Engineer: The target is a polymerase beta nucleotidyltransferase domain-containing protein from Collinsella, possibly just one domain of it.

Target sequence: MSDKVDAILKKSIDDVARDVPGYRSVLTRREAIAVARRVLALFPVTAAALFGSFARGEQTDKSDLDFLISFSPSARAGDVEDVRVALEYATGRGVDVVSTLDGQSRQFRDSATRDGVKILG

Starting minibinder, 71 residues: MSEEEKEFEEELEEALKEIEEMEKEGASLDEILQKQFEIFKKLVNNPYASKEQMKRMFLAILKYAEEMVNQ

The predicted pose of the binder on its target:
């Protein structure tokens, strides 16, 4: 997915969130897990976990969703970005997808491990 | 097919037809993309929506975004 395509998709999500009352329908950890399971089934994902404020039950109306997602060896380079976009569309929220803990700070790795809530895998 | 599955299939068909009508009436790509978002979100939250239906809608969204870039 090109940077230009990504920019168009992010703008469209922001426009919908502004213009459609109740568009951000995912409010709880349980809802985030349920939606993510449905979306991730469309992709070559082997494991996934939710972390961050939603995993801790500390989310607000403005909170992003944070996912740690493991892909099969057959996954293509664009699959990470496509998953991020699909999750953003399905939830109406900003989404961060981390595909590996390698290269992340120790603090980040500890937080993801401590807070992680299994979605699949 | 259950009555609930039939109602889902009819609602999806109507929504897809609405997109076609929007295209014929000259709706902007932004307006069509917004409608596609709404449909995708409904599919993800409906237990009768198949993986194929969800995937087709997501791919349509990507196609429209690419068309906007190429304009």
């Amino acid at each position: 997915m090109s940077d230009k395509v990504d920019a168009i998709l992010k703008k469209s999500i922001d426009d919908v969130a502004r213009d459609v009352p109740g568009y951000r329908s995912v409010l709880t950890r349980r809802e985030a897990i349920a939606v993510a399971r449905r979306v991730l089934a469309l992709f070559p994902v082997t494991a996934a976990a939710l972390f961050g404020s939603f995993a801790r039950g500390e989310q607000t109306d403005k909170s992003d969703l944070d996912f740690l997602i493991s892909f099969s060896p057959s996954a293509r380079a664009g699959d990470v970005e496509d998953v991020r976009v699909a999750l953003e569309y399905a939830t109406g929220r900003g989404v961060d997808v981390v595909s590996t803990l390698d290269g992340q700070s120790r603090q980040f790795r500890d937080s993801a491990t401590r807070d992680g809530v299994k979605i699949l895998g | 097919m259950s009555e609930e599955e039939k109602e889902f299939e009819e609602e999806l068909e109507e929504a897809l037809k609405e997109i076609e009508e929007m295209e014929k009436e000259g709706a902007s790509l932004d307006e069509i993309l917004q409608k596609q978002f709404e449909i995708f979100k409904k599919l993800v939250n409906n237990p009768y929506a198949s993986k194929e239906q969800m995937k087709r809608m997501f791919l349509a969204i990507l196609k429209y975004a690419e068309e906007m870039v190429n304009q």

How does the binder sit?

Analyst: Its second and third helices lie against a largely hydrophobic, helical surface. Binder F37, F40, F58 and I61 gather around target V85, A86 and Y89, while the backbone at the end of helix 2 and in the following loop hydrogen-bonds to target R38. All structures and outcomes here are computed predictions, untested by experiment.

Engineer: Binder K41 touches target Y23, S25 and A90, hydrogen-bonding to the Y23 backbone, and M54 rests on target R38 and L42. Which way does predicted affinity move with K41R and M54K?

Analyst: Sharply downward, with no reliable pose. Lysine at 54 puts a positive charge beside target R38, a plausible cause, though either replacement could be responsible.

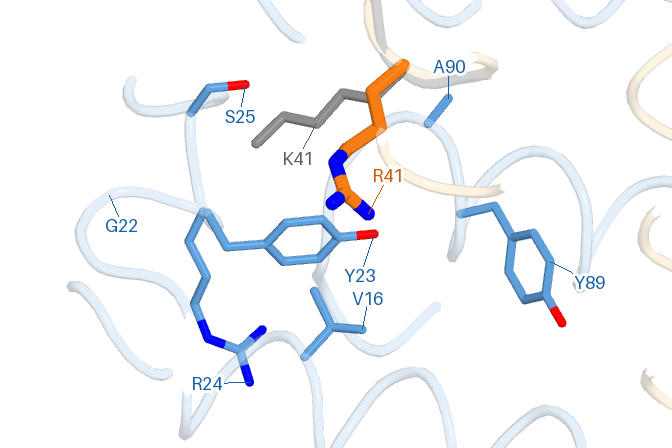
Binder K41R laid onto the parent's pose near target Y23, S25 and A90, with the old side chain gray, the new one orange and target residues blue. Throughout, dashed lines are the polar contacts of just the one model drawn; the description keeps to bonds found in a majority of the models.

Engineer: Binder F37 contacts target S12, I13 and Y89, and V44 contacts V35, V39 and A90. Are F37V and V44R bad news for predicted binding?

Analyst: Yes, very bad, and the binder's placement becomes uncertain. Arginine probably fits poorly among those small hydrophobic residues, and valine covers less surface than phenylalanine.

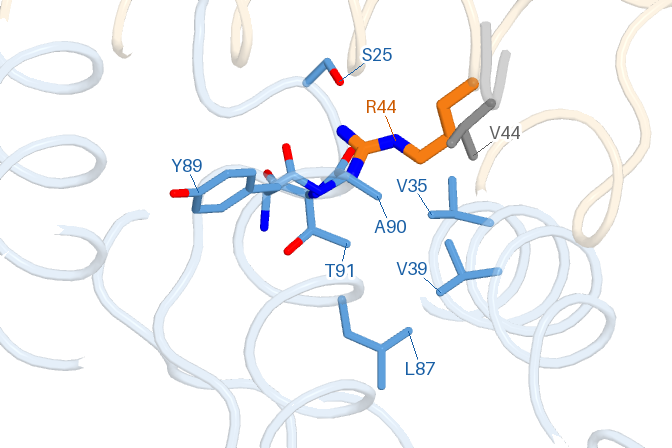
Binder V44R laid onto the parent's pose near target V35, V39 and A90.

Engineer: Binder L43 and A49 reach target R38 through their backbones. What's the predicted outcome of L43F and A49V, together with F37L and K41V?

Analyst: A large reduction, without a dependable pose. Valine cannot make lysine's side-chain hydrogen bond, but four replacements leave the cause open.

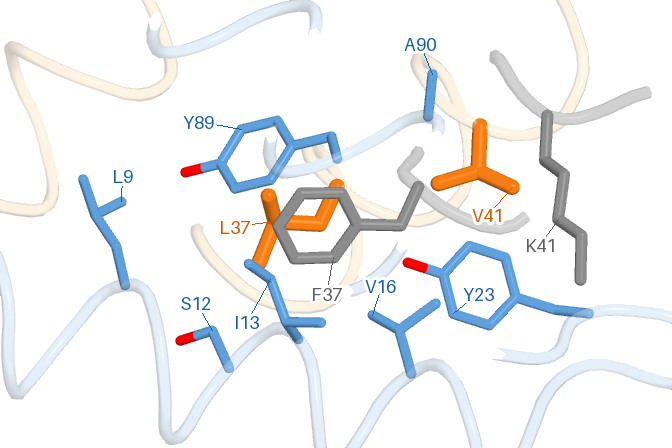
Binder F37L and K41V near target I13, Y23, Y89 and A90.

Engineer: Binder L33 lies on target L9 and S12, E38 grazes V20, and L62 grazes M1, L9 and D82. Do L33Y, E38Q, A49Q and L62R improve predicted binding?

Analyst: No, they make it far worse, and no trustworthy pose emerges. The bulk of tyrosine or arginine may be hard to accommodate near target L9.

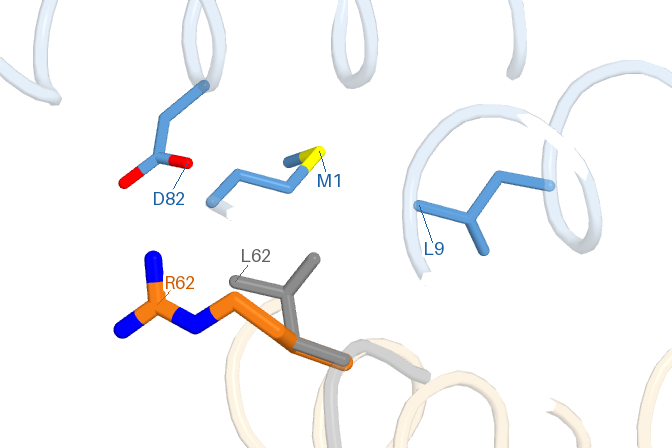
Binder L62R laid onto the parent's pose near target M1, L9 and D82.

Engineer: Tell me plainly whether pairing V44R, beside target V35 and V39, with L62R, near D82, helps or harms predicted binding.

Analyst: It harms it greatly, leaving the pose unresolved. Target D82 might seem a partner for arginine, but any attraction apparently fails to offset the cost of these long, charged side chains.

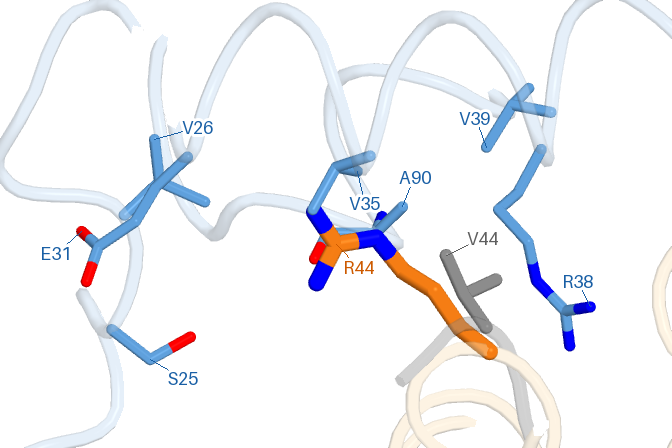
Binder V44R laid onto the parent's pose near target V35, R38 and V39.

Engineer: Binder E66 only brushes target V5. Which way does predicted affinity move with E66M and F37L, at the I13 and Y89 contact?

Analyst: Downward, with no convincing pose. Position 37 is more involved in the interface, so leucine's fit there is the likelier problem.

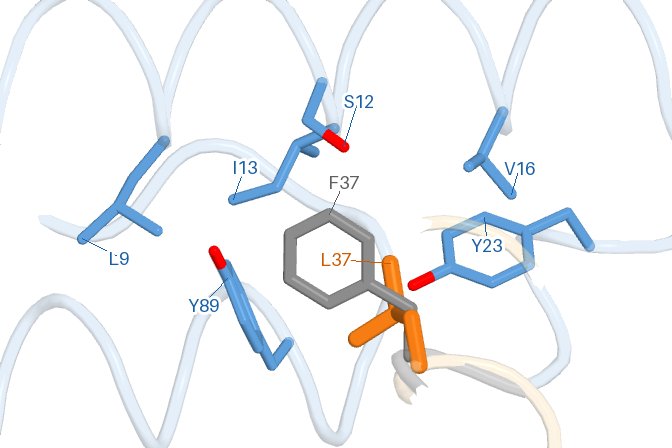
Binder F37L laid onto the parent's pose near target S12, I13 and Y89.

Engineer: L33I and F37L change contacts around target S12, and A49P and M54E those around R38. Is that bad news for predicted binding?

Analyst: Yes, it falls, and the pose is in doubt. Glutamate could in principle pair with R38, but it is a poor substitute for methionine against L42. The individual effects can't be separated.

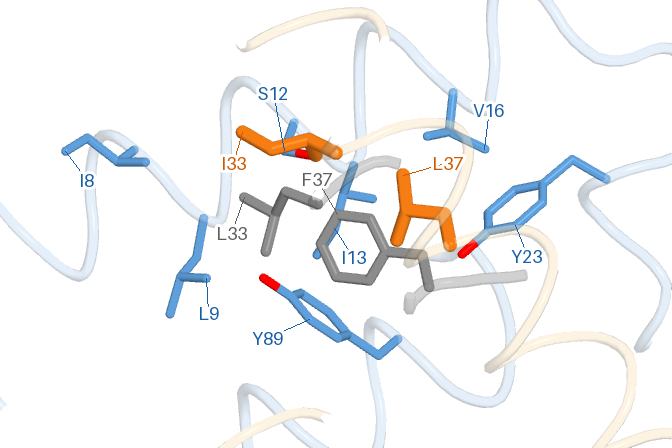
Binder F37L and L33I laid onto the parent's pose near target L9, S12 and Y89.

Engineer: Binder F40 sits against target A86, Y89 and A90, and P47 skims R38. What's the predicted outcome of F37L, F40M, V44Q and P47D?

Analyst: A steep reduction, with no settled pose. Removing two aromatic rings and putting a polar group at 44 probably erodes the hydrophobic contact.

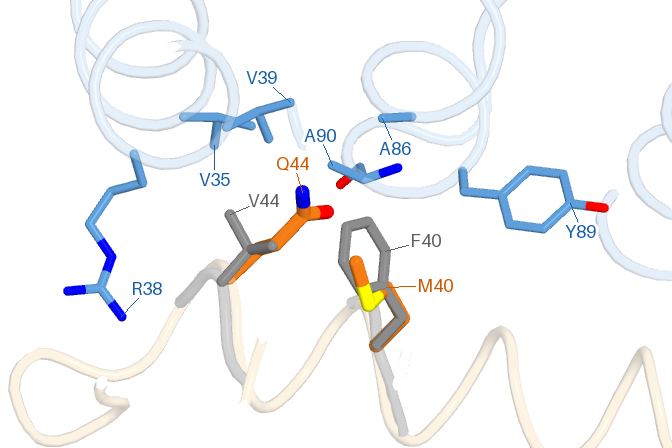
Binder V44Q and F40M laid onto the parent's pose near target V39, A86, Y89 and A90.

Engineer: Binder N45 lightly touches target V35 and A90. Does N45F, with L33F at the L9 and S12 contact, improve predicted binding?

Analyst: No, it becomes much worse, and the binder can't be placed reliably. Both rings may crowd the interface; extra hydrophobic area helps only where it fits.

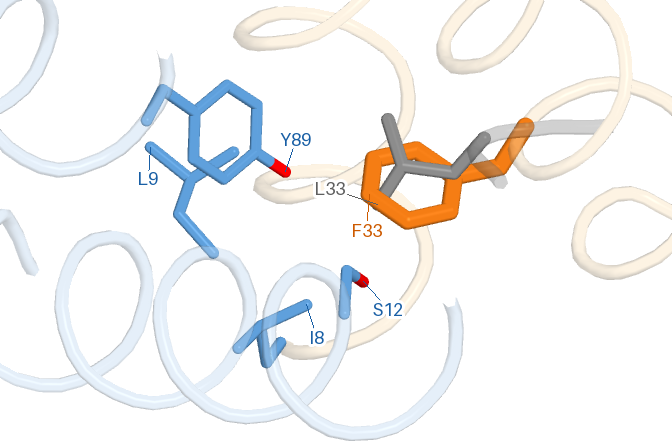
Binder L33F near target I8, L9 and S12.

Engineer: Binder F58 nestles among target F43, D82, V85 and A86. Tell me plainly whether F58L, with K41E at the Y23 contact, helps or harms predicted binding.

Analyst: It harms it badly, yielding no credible pose. Leucine probably underfills the space, and glutamate cannot donate lysine's hydrogen bond. The starting design remains the parent sequence.

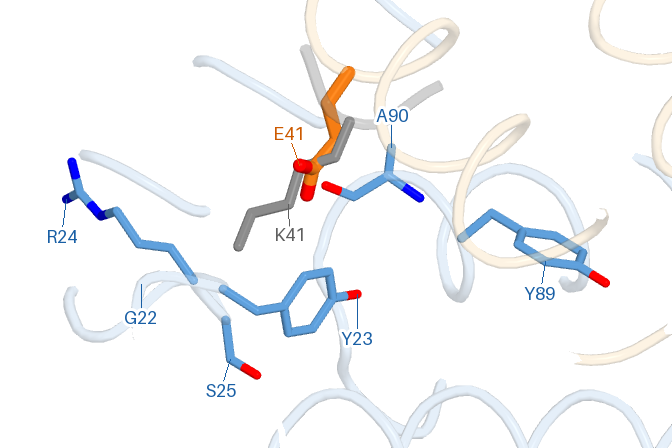
Binder K41E near target Y23, S25 and A90.

Engineer: Binder Q34 touches target V16, and V44 touches V35, V39 and A90. Which way does predicted affinity move with Q34K and V44A?

Analyst: Upward, so this becomes the parent sequence. K34 keeps V16 and forms a salt bridge with target D15. A44 retains A90 and the backbone bond to R38. Binder N45 gains a hydrogen bond to the A90 backbone, and M54 reaches V39. Alanine may let the helix settle closer, though the gain belongs to the pair.

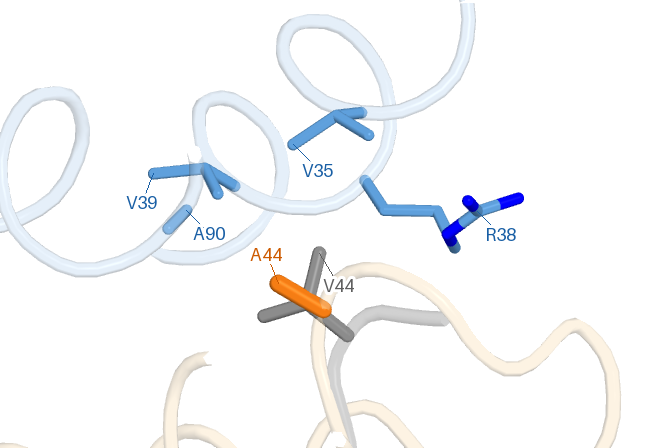
Binder V44A near target V35, R38, V39 and A90.

Engineer: Binder F37 now contacts target S12, I13, V16, Y23 and Y89, and A65 touches L9. Are F37I and A65R bad news for predicted binding?

Analyst: No, good news, and both carry forward. I37 keeps all those contacts except I13, while R65 lies along target V5, I8 and V85. Binder D30 gains a salt bridge to K11, K34 switches from D15 to D19, and L33 leaves L9. So 37 needn't be aromatic. Isoleucine's shape may suit it, but the valine and leucine variants had different accompanying changes.

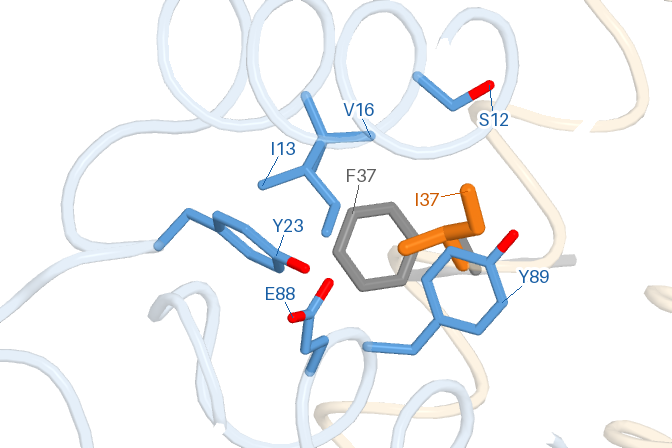
Binder F37I near target S12, V16, Y23 and Y89.

Engineer: Binder D30 pairs with target K11 but sits near the like-charged D15. L33 touches S12, M54 touches R38, V39 and L42, and M68 touches I8. What's the predicted outcome of D30Y, L33P, M54T and M68Y?

Analyst: A reduction. Y30 trades the salt bridge for contact with target V16 and a hydrogen bond to D19, and Y68 meets I13. P33 makes no lasting contact, and T54 keeps only L42. Proline probably disturbs helix 2, and threonine lacks methionine's reach.

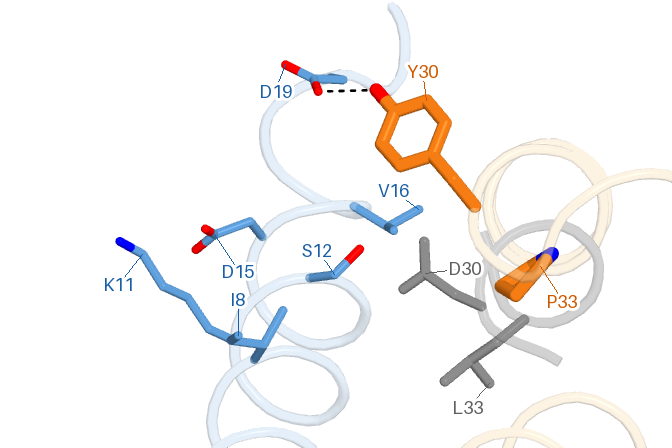
Binder D30Y and L33P near target K11, S12, V16 and D19.

Engineer: Back on the parent sequence, binder D30 has its K11 salt bridge, E38 touches target V20, F40 spans L42, A86, Y89 and A90, and A44 meets R38 and A90. Do D30Q, E38Q, F40M and A44G improve predicted binding?

Analyst: No, they make it far worse, with no clear pose. Glycine may loosen the helix end that holds R38, and methionine lacks the ring's broad face. Neither is tested alone.

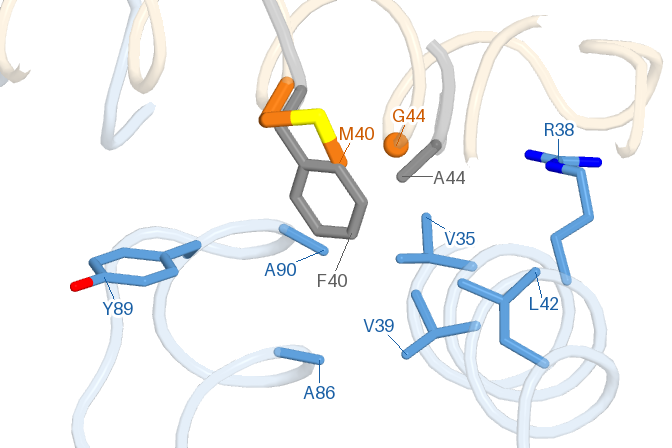
Binder F40M and A44G laid onto the parent's pose near target R38, L42, Y89 and A90.

Engineer: Binder E13 has no stable target contact, L62 grazes target D82, and M68 touches I8. V69 touches M1, V5 and I8, with a backbone bond to K4. Tell me plainly whether E13D, L62Q, M68K and V69A help or harm predicted binding.

Analyst: They help, and all four enter the parent sequence. Q62 hydrogen-bonds to target D82, K68 meets I13 and A69 meets L9, while D13 stays out of contact. Binder K34 and I37 reach V20, and D30 loses its salt bridge, suggesting the target's first helix sits differently. Glutamine may offer D82 a partner without arginine's bulk, though its share of the gain is unknown.

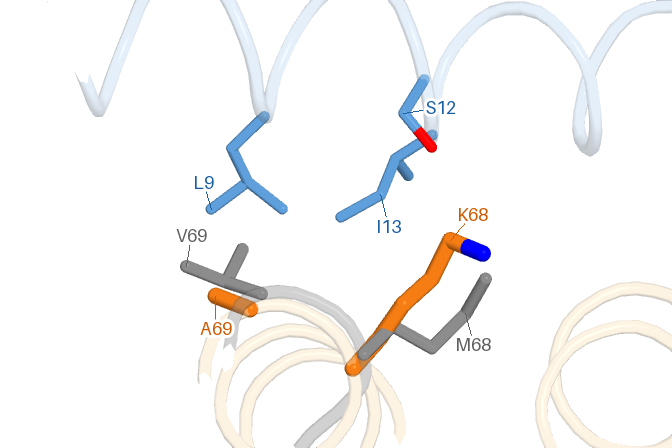
Binder V69A and M68K near target L9, S12 and I13, with the old binder laid onto the new pose.

Engineer: Binder M54 spans target R38, V39 and L42, and F58 spans F43, D82, V85 and A86. Which way does predicted affinity move with M54L and F58I?

Analyst: Far downward. L54 keeps only L42, and I58 only A86. Binder L43 loses its bond to R38, and Q62 its bond to D82. Both replacements are hydrophobic, so reach and shape probably matter here.

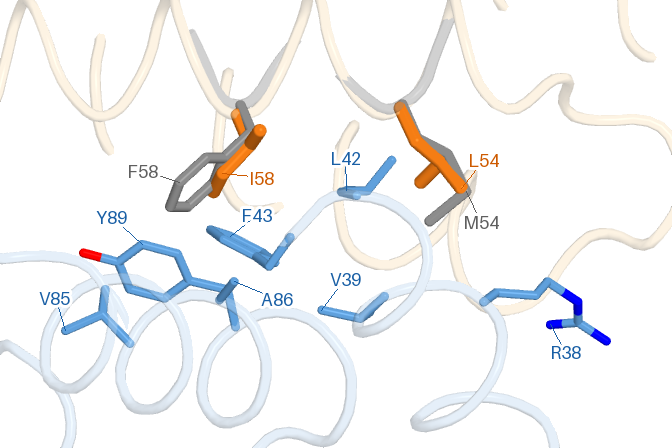
Binder F58I and M54L near target V39, L42, F43 and A86.

Engineer: Which design is best overall?

Analyst: The one carrying E13D, Q34K, F37I, V44A, L62Q, A65R, M68K and V69A. It is predicted to bind far better than the start, with a confidently modelled interface.

Its sequence: MSEEEKEFEEELDEALKEIEEMEKEGASLDEILKKQIEIFKKLANNPYASKEQMKRMFLAIQKYREEKANQ

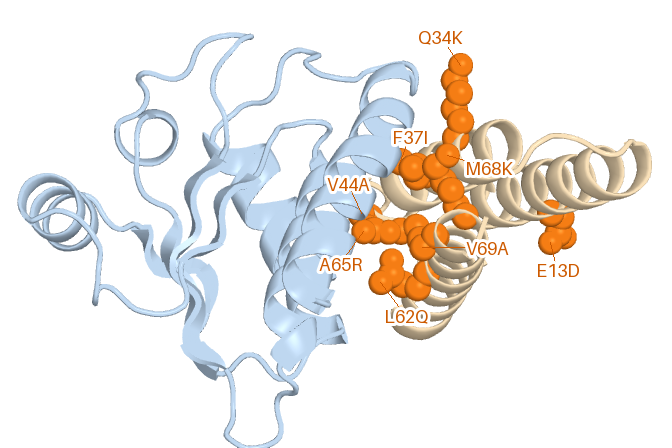
The whole final complex, with the target pale blue, the binder pale orange and side chains that differ from the start as orange spheres.

Engineer: What does this target want from a binder?

Analyst: The predictions favor a well-fitted hydrophobic center: binder F40 against target L42, A86, Y89 and A90, F58 beside F43 and V85, long, flexible M54 across R38, V39 and L42, and I37 and I61 on Y89. They favor alanine at 44, with the backbone at 43, 44, 46 and 49 holding target R38.

Around that center they favor polar side chains that hydrogen-bond: binder K34 to the target D19 backbone, N45 to the A90 backbone, Q62 to D82 and R65 to Y89. Lysine is worth keeping at 41, and K68 and small A69 suit target I13 and L9.

They disfavor smaller side chains at 40 or 58, charged or branched ones at 54, arginine, glutamine or glycine at 44, arginine at 62, and aromatics or proline at 33. Every variant combines replacements, so each single-position preference remains an inference.